Mutating a nanobody against an Oscillibacter 4'-phosphopantetheinyl transferase domain-containing protein

The target was a 4'-phosphopantetheinyl transferase domain-containing protein from Oscillibacter sp.

Target sequence: MEDLPQLSYGEHGKPYFASHPDVHFSLSHTRGAALLAVHNEPIGADIECLRPVSGAMRTRFHAANDADFWRLWVQRESRCKRAGISAVALRDREVPRFPNERVFALEPFPDYTASVCTCSDADVDKPIYLTVKELI

Starting nanobody, numbered sequentially along the chain: QVQLVESGGGLVQPGGSLRLSCVDSRSLNDNQIMNWYRQAPGKERELVAALLSYGRTSYADSVKGRFTISRDNAKNTVYLQMRDLKPEDTAVYYCNLMDFSSDDPDPWGQGTQVTVSS

The two are predicted to dock like this:
């Protein structure tokens, strides 16, 4: 089994491999699920469990309902992660548009939503689904 | 209700270090994002560091490489470790919470003064 490179952390806390600068990844996890995206160019990924949010939060982010809020949230987070900017510092402002930005919406499991963002012409591979049993 | 208590401020010489603490009387959870802001005299409050769900962090350009935000879940405490302090870092530092499940305004702590002076 091949050893993994040592992790380093950038100025926004995004992990990376200093010894392998052409390997980019984004890791996200939530209750009961995780998402790892890997690419040869910068990539952002986010996954969330659908759960109730307040009316104030739905209004603040222009969401029609709780599920729509989380779908918009993971899209926003994945775009911010790819770009290396803070979603929190933007507050309720729009994420800046970047050239060739591509966002891949995913509904990997019931009651989950996810998003992957890249600025590459190359597509990402289809997701590989694993369970906790397969990882032990 | 969430109650936020900041501590760890003080007077320090340039190049020194301080660690700020923000204690939440309740357990931290996935619906909360913890932030550190600061306000220098005559300036607006600015975001310094953020701790998002699942360990992601964000920093203002002026503090990158010098400040580190972290969390101790066992103590329900968020830290701001400040190293290589400069006179420009002099400000009142505030802890703030964003909670997805709350209709209440984002609560603020009372603030802790950091003064960097030779």
């Amino acid at each position: 089994m091949e050893d993994l490179p040592q992790l380093s952390y950038g100025e926004h806390g995004k992990p990376y491999f200093a010894s392998h600068p052409d390997v980019h990844f984004s890791l996200s996890h939530t209750r009961g699920a995780a998402l790892l995206a890997v690419h040869n160019e910068p990539i952002g990924a986010d996954i969330e469990c659908l759960r109730p949010v307040s009316g104030a939060m739905r209004t603040r982010f222009h969401a029609a309902n709780d599920a729509d809020f989380w779908r918009l949230w993971v899209q926003r987070e994945s775009r911010c992660k790819r770009a290396g900017i803070s979603a929190v510092a933007l507050r309720d402002r729009e994420v800046p548009r970047f050239p060739n930005e591509r966002v891949f919406a995913l509904e990997p499991f019931p009651d989950y939503t996810a998003s992957v963002c890249t600025c590459s012409d190359a597509d990402v591979d289809k997701p590989i689904y694993l369970t906790v049993k397969e990882l032990i | 209700q969430v109650q936020l208590v900041e501590s760890g401020g003080g007077l320090v010489q340039p190049g020194g270090s301080l660690r700020l603490s923000c204690v939440d009387s309740r357990s931290l959870n996935d619906n909360q994002i913890m932030n550190w802001y600061r306000q220098a005299p005559g300036k607006e409050r600015e975001l310094v560091a953020a701790l998002l769900s699942y360990g992601r962090t964000s920093y203002a350009d002026s503090v990158k490489g010098r400040f580190t935000i972290s969390r101790d879940n066992a103590k329900n405490t968020v830290y701001l470790q400040m190293r290589d302090l400069k006179p420009e870092d002099t400000a009142v530092y505030y802890c703030n919470l964003m909670d997805f499940s709350s209709d209440d305004p984002d609560p603020w702590g009372q603030g802790t003064q950091v003064t960097v002076s030779s």

All structures and binding effects here were computed rather than measured, so they may be mistaken.

The first variant, D30R in CDR1, was predicted to bind more weakly than the baseline, which was the starting nanobody. D30 had only grazed target R51, and the variant could not be placed on the target with confidence. Putting a positive charge near that arginine may have been the problem.

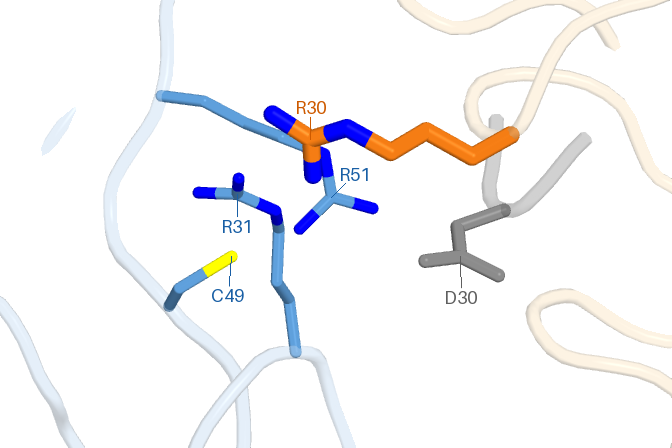
D30R near target R31, C49 and R51; close-ups show the old side chain in gray, the new one in orange and target residues in blue. Throughout, dashed lines are the polar contacts of just the one model drawn; some don't hold up in repeat predictions, and the text doesn't count them.

For D103Y in CDR3, the computed verdict was strongly destabilizing for binding. D103 had hydrogen-bonded to the backbone of target G55 and A56, at the start of a helix, and no reliable pose remained. Aspartate is well suited to capping exposed backbone NH groups there, a job a bulky tyrosine probably could not do.

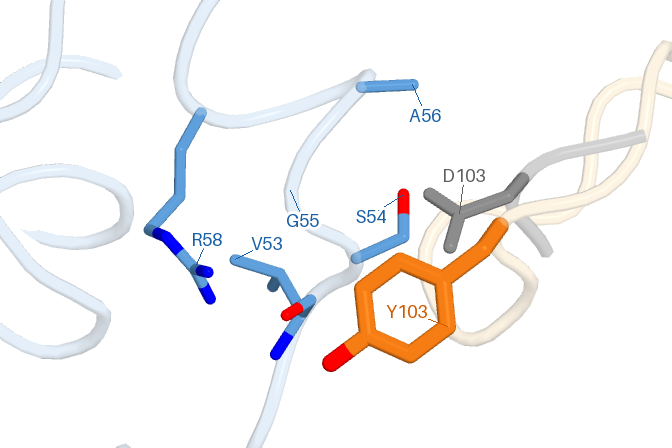
D103Y laid onto the earlier pose, with target S54, G55, A56 and R58.

In silico, Y54H in CDR2 left affinity about the same. Like the tyrosine, histidine rested against target H29 and T30 and hydrogen-bonded to T30. It added a hydrogen bond to target E48 without a clear benefit, so Y54 stayed.

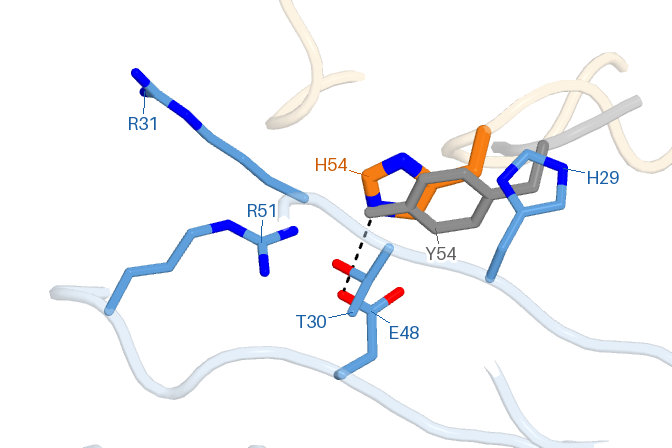
Y54H with target H29, T30 and E48.

The variant with N35H in CDR1 and F100L in CDR3 was predicted to bind far more weakly. N35 had only brushed target V88, whereas F100 had nestled among target M57, F69, W70 and W73 while pairing its backbone with target S54. The pose became uncertain. Leucine may have underfilled that hydrophobic pocket, though N35H could have contributed.

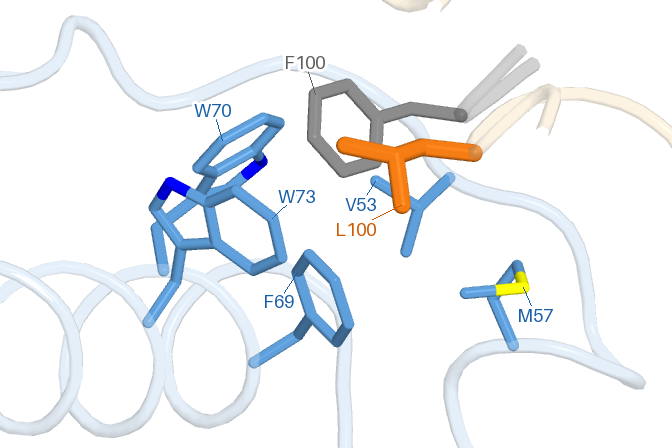
F100L with target M57, F69, W70 and W73.

Combining Y54V and R56Y in CDR2 with D103E was modelled as destabilizing for binding, and gave no trustworthy pose. The mutations removed the ring lying against target H29 and T30, took away the arginine that formed a salt bridge with target E77, and lengthened the helix-capping side chain. Any of these could have mattered.

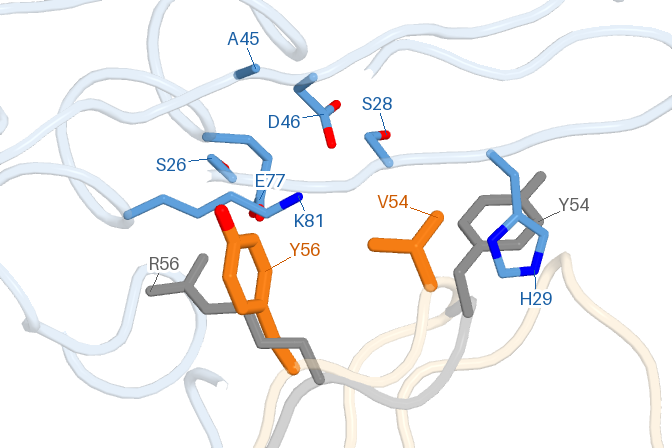
R56Y and Y54V laid onto the earlier pose, with target H29, D46, E77 and K81.

F100Y, on its own, was expected to lower affinity sharply. One added hydroxyl was enough to leave the binder without a convincing pose. The pocket formed by target M57, F69, W70 and W73 presumably lacked room or a hydrogen-bonding partner for it.

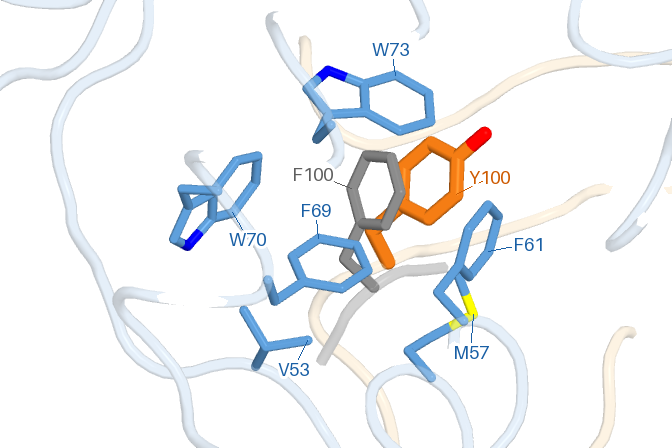
F100Y with target M57, F69, W70 and W73.

With Y54K, predicted binding was on par with the baseline. Lysine traded the contacts with target H29 and T30 for salt bridges to target D46 and E48 and a hydrogen bond to the backbone of target I47. The cost of stripping water from those charges may have offset the gain, and Y54 again stayed.

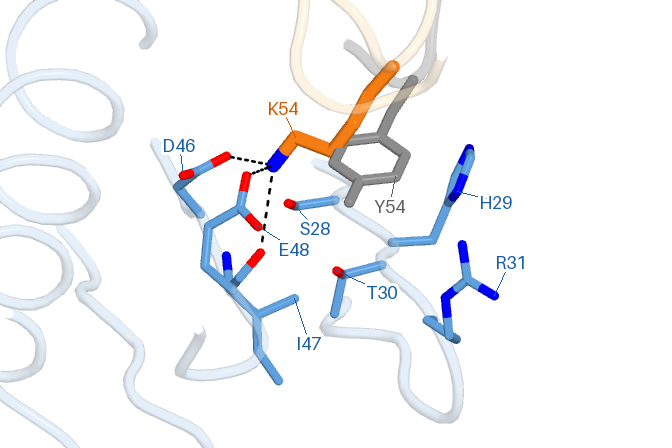
Y54K with target H29, T30, D46, I47 and E48.

Y59L in CDR2 together with S102N in CDR3 was computed to be highly destabilizing for binding. Y59 had been in marginal contact with target H12, and S102 had made a backbone hydrogen bond to target S54. The variant's placement was unreliable. Asparagine might have disturbed the CDR3 backbone, but neither mutation was tested alone.

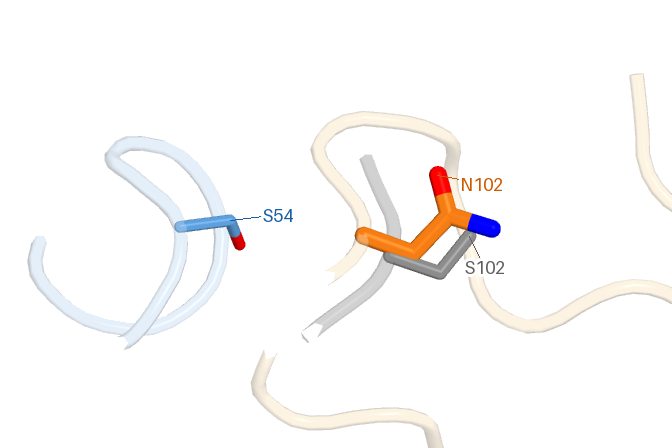
S102N with target S54.

In silico, N31D in CDR1 plus S101T in CDR3 raised affinity greatly. The hydrogen bond from N31 to target R51 became a salt bridge, while T101 only skimmed target P52 and S54. The new charge pair was the likelier explanation, although the mutations were not separated. Both entered the baseline.

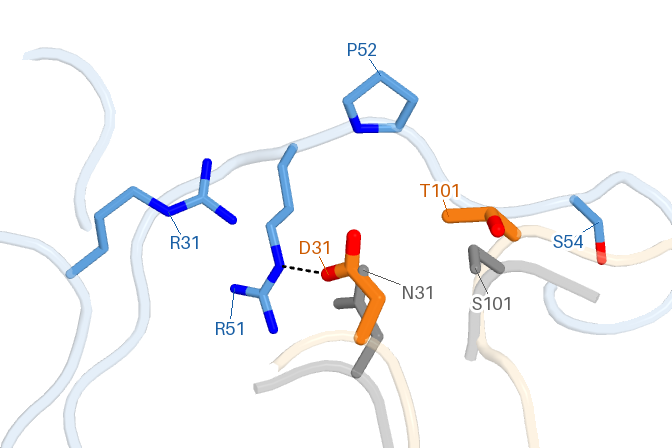
N31D and S101T with target R31, R51, P52 and S54.

The Y59T variant was predicted to bind more strongly than this new baseline, and was kept. Y59 had by then formed a backbone hydrogen bond to target S86, but T59 made no lasting contact. Binder S58 also lost its bond to S86 and binder R56 left target K81, while D103 settled against target A56. These contacts did not explain the gain.

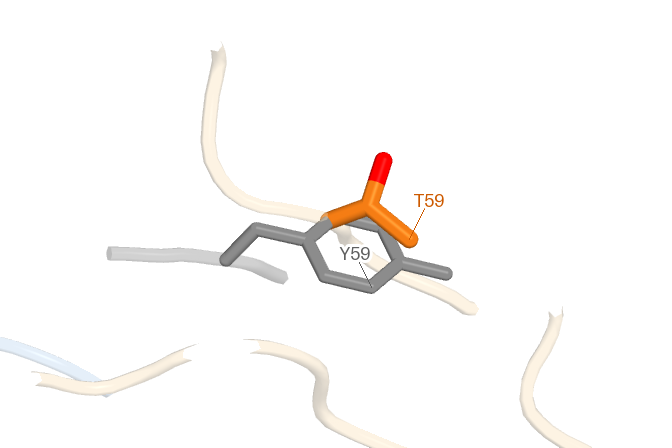
Y59T, with no target residue close enough to be drawn.

For the CDR3 trio M98F, F100L and S102G, the predicted effect on binding was severely destabilizing. M98 had lain against target M57, F61 and W73, beside the F100 pocket, and S102 had bonded to target S54. No dependable pose emerged. Moving the ring to position 98 apparently did not make up for losing it at 100, though glycine may also have loosened the loop.

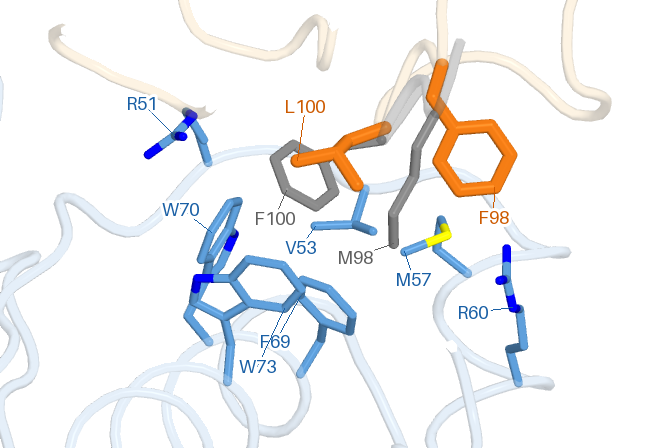
F100L and M98F with target M57, F69, W70 and W73.

I33W in CDR1, along with Y54W and F100D, was expected to cut affinity steeply. I33 had leaned on target W73 and V88, and Y54 on target T30 and R31. The complex could not be modelled with confidence. A charge in the hydrophobic F100 pocket was an obvious suspect, but the tryptophans could also have crowded the interface.

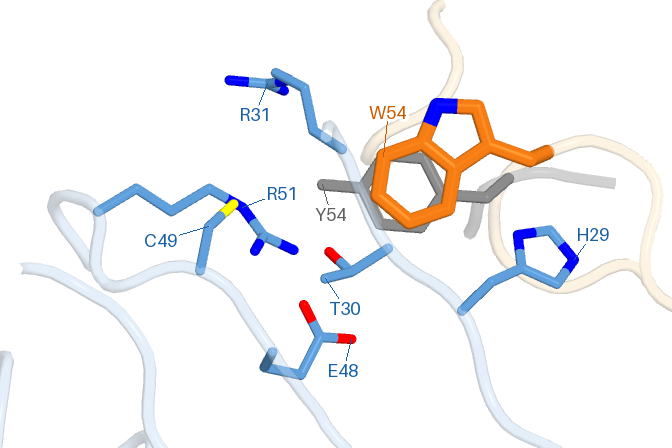
Y54W laid onto the earlier pose, with target H29, T30, R31 and R51.

The N96Y variant, in CDR3, had far weaker predicted binding than the baseline. N96 had hydrogen-bonded to target R91, whereas tyrosine simply lay against it, and the salt bridge from binder D106 to R91 disappeared. In this background, the ring seemed a poor trade for those polar contacts.

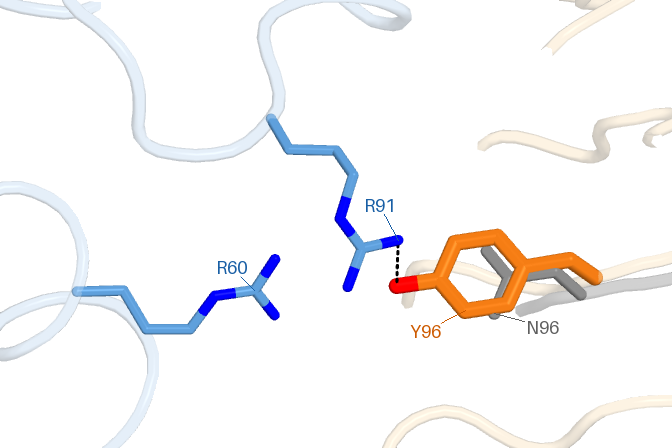
N96Y with target R60 and R91.

Next, N96Y was combined with M34R in CDR1 and S53G in CDR2, and the computed verdict was stabilizing for binding. Y96 again rested on target R91. Neither R34 nor G53 held a steady contact, though S53 had grazed target R51. Binder Y54 now lay against R51 and binder R56 bonded to the backbone of target H29, while I33 and A50 left target V88 and Y54 lost its hydrogen bond to target T30. Since N96Y alone had fared badly, one or both companions probably helped indirectly, perhaps by reshaping the loops. All three joined the baseline.

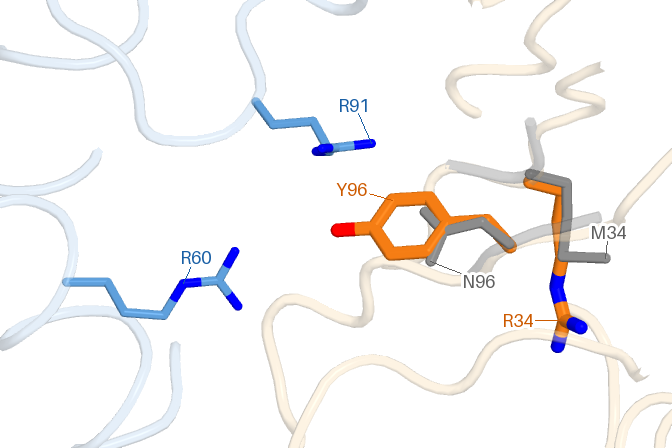
N96Y and M34R with target R60 and R91.

In silico, R56N, Y96P and D103T together lowered affinity drastically, leaving the pose in doubt. By then R56 had a salt bridge to target E48 as well as its bond to target H29. Asparagine could not keep that charge pair, proline removed the ring beside target R91, and threonine replaced the helix cap. The blame could not be divided.

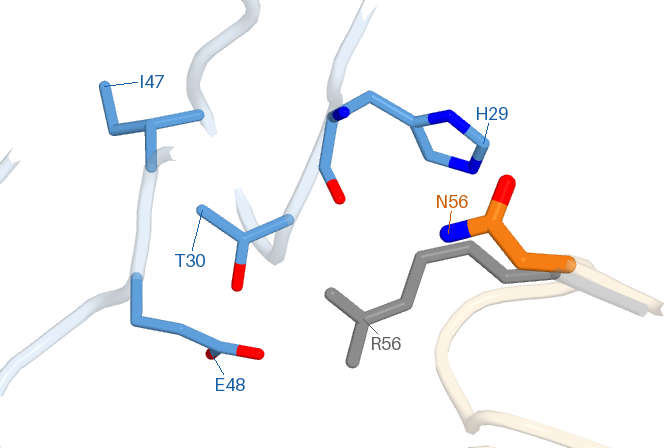
R56N laid onto the earlier pose, with target H29, T30, I47 and E48.

The variant carrying R56P and D103G was also predicted to bind far more weakly, with no credible pose. Neither new residue had a polar side chain to engage target H29 and E48 or the helix backbone at target G55 and A56. Proline may have strained CDR2 as well.

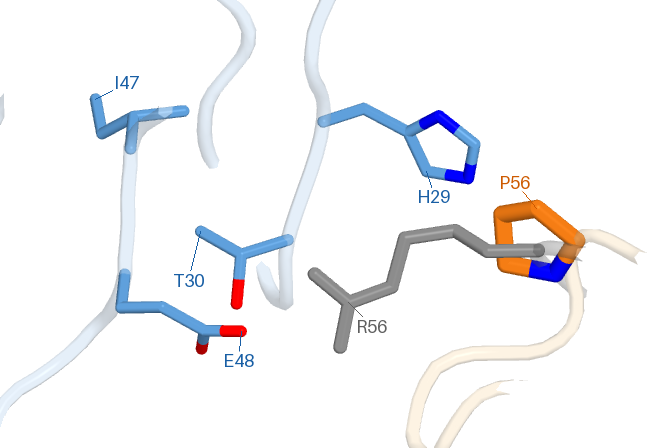
R56P laid onto the earlier pose, with target H29, T30, I47 and E48.

G55I in the binder's CDR2 was modelled as destabilizing for binding. Glycine had just reached target H29, and isoleucine made no steady contact. Binder A50 regained target V88, but Y54 lost its backbone bond to H29 and its contacts with target T30 and R31. The turn may have needed glycine's flexibility to position Y54.

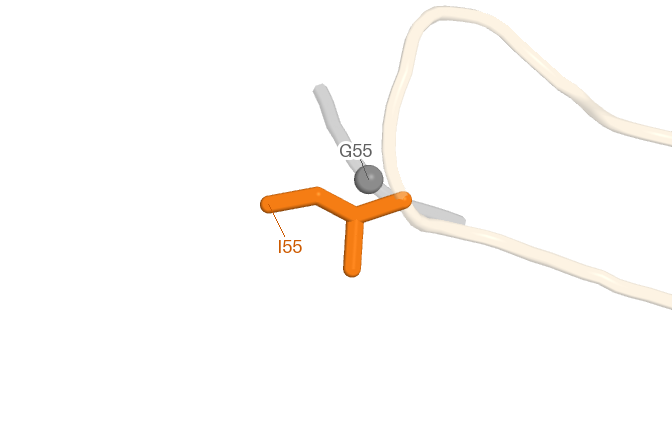
G55I, with no target residue close enough to be drawn.

The best design overall carried N31D, M34R, S53G, Y59T, N96Y and S101T. It had a confidently modelled interface and was predicted to bind far better than the starting nanobody.

Final sequence: QVQLVESGGGLVQPGGSLRLSCVDSRSLNDDQIRNWYRQAPGKERELVAALLGYGRTSTADSVKGRFTISRDNAKNTVYLQMRDLKPEDTAVYYCYLMDFTSDDPDPWGQGTQVTVSS

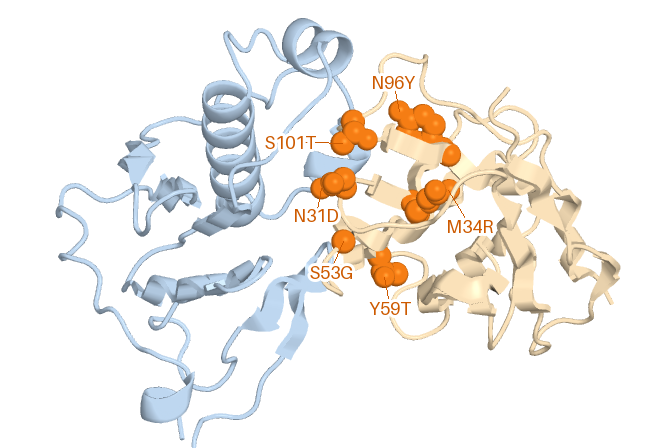
The final complex, with the target in pale blue, the binder in pale orange and the mutated side chains as orange spheres.

For this target, the predictions favored a CDR3 with phenylalanine at 100 in the pocket of target M57, F69, W70 and W73, backbone bonds from 100 and 102 to target S54, and aspartate at 103 capping the helix. Every variant that changed F100 or D103 did worse, although only the tyrosine substitutions were tested alone.

Around that core, the favored design paired binder D31 with target R51, binder D106 with target R60, and binder R56 with target E48. Hydrophobic I33, L47 and L52 covered target W73, V88 and A89, while binder Y37, Y96, M98 and W108 surrounded target R91. Position 54 tolerated tyrosine, histidine or lysine in the starting background. The predictions argued against arginine at 30, a polar group in the F100 pocket, bulk at 55 or 103, and tyrosine at 96 without its accompanying mutations.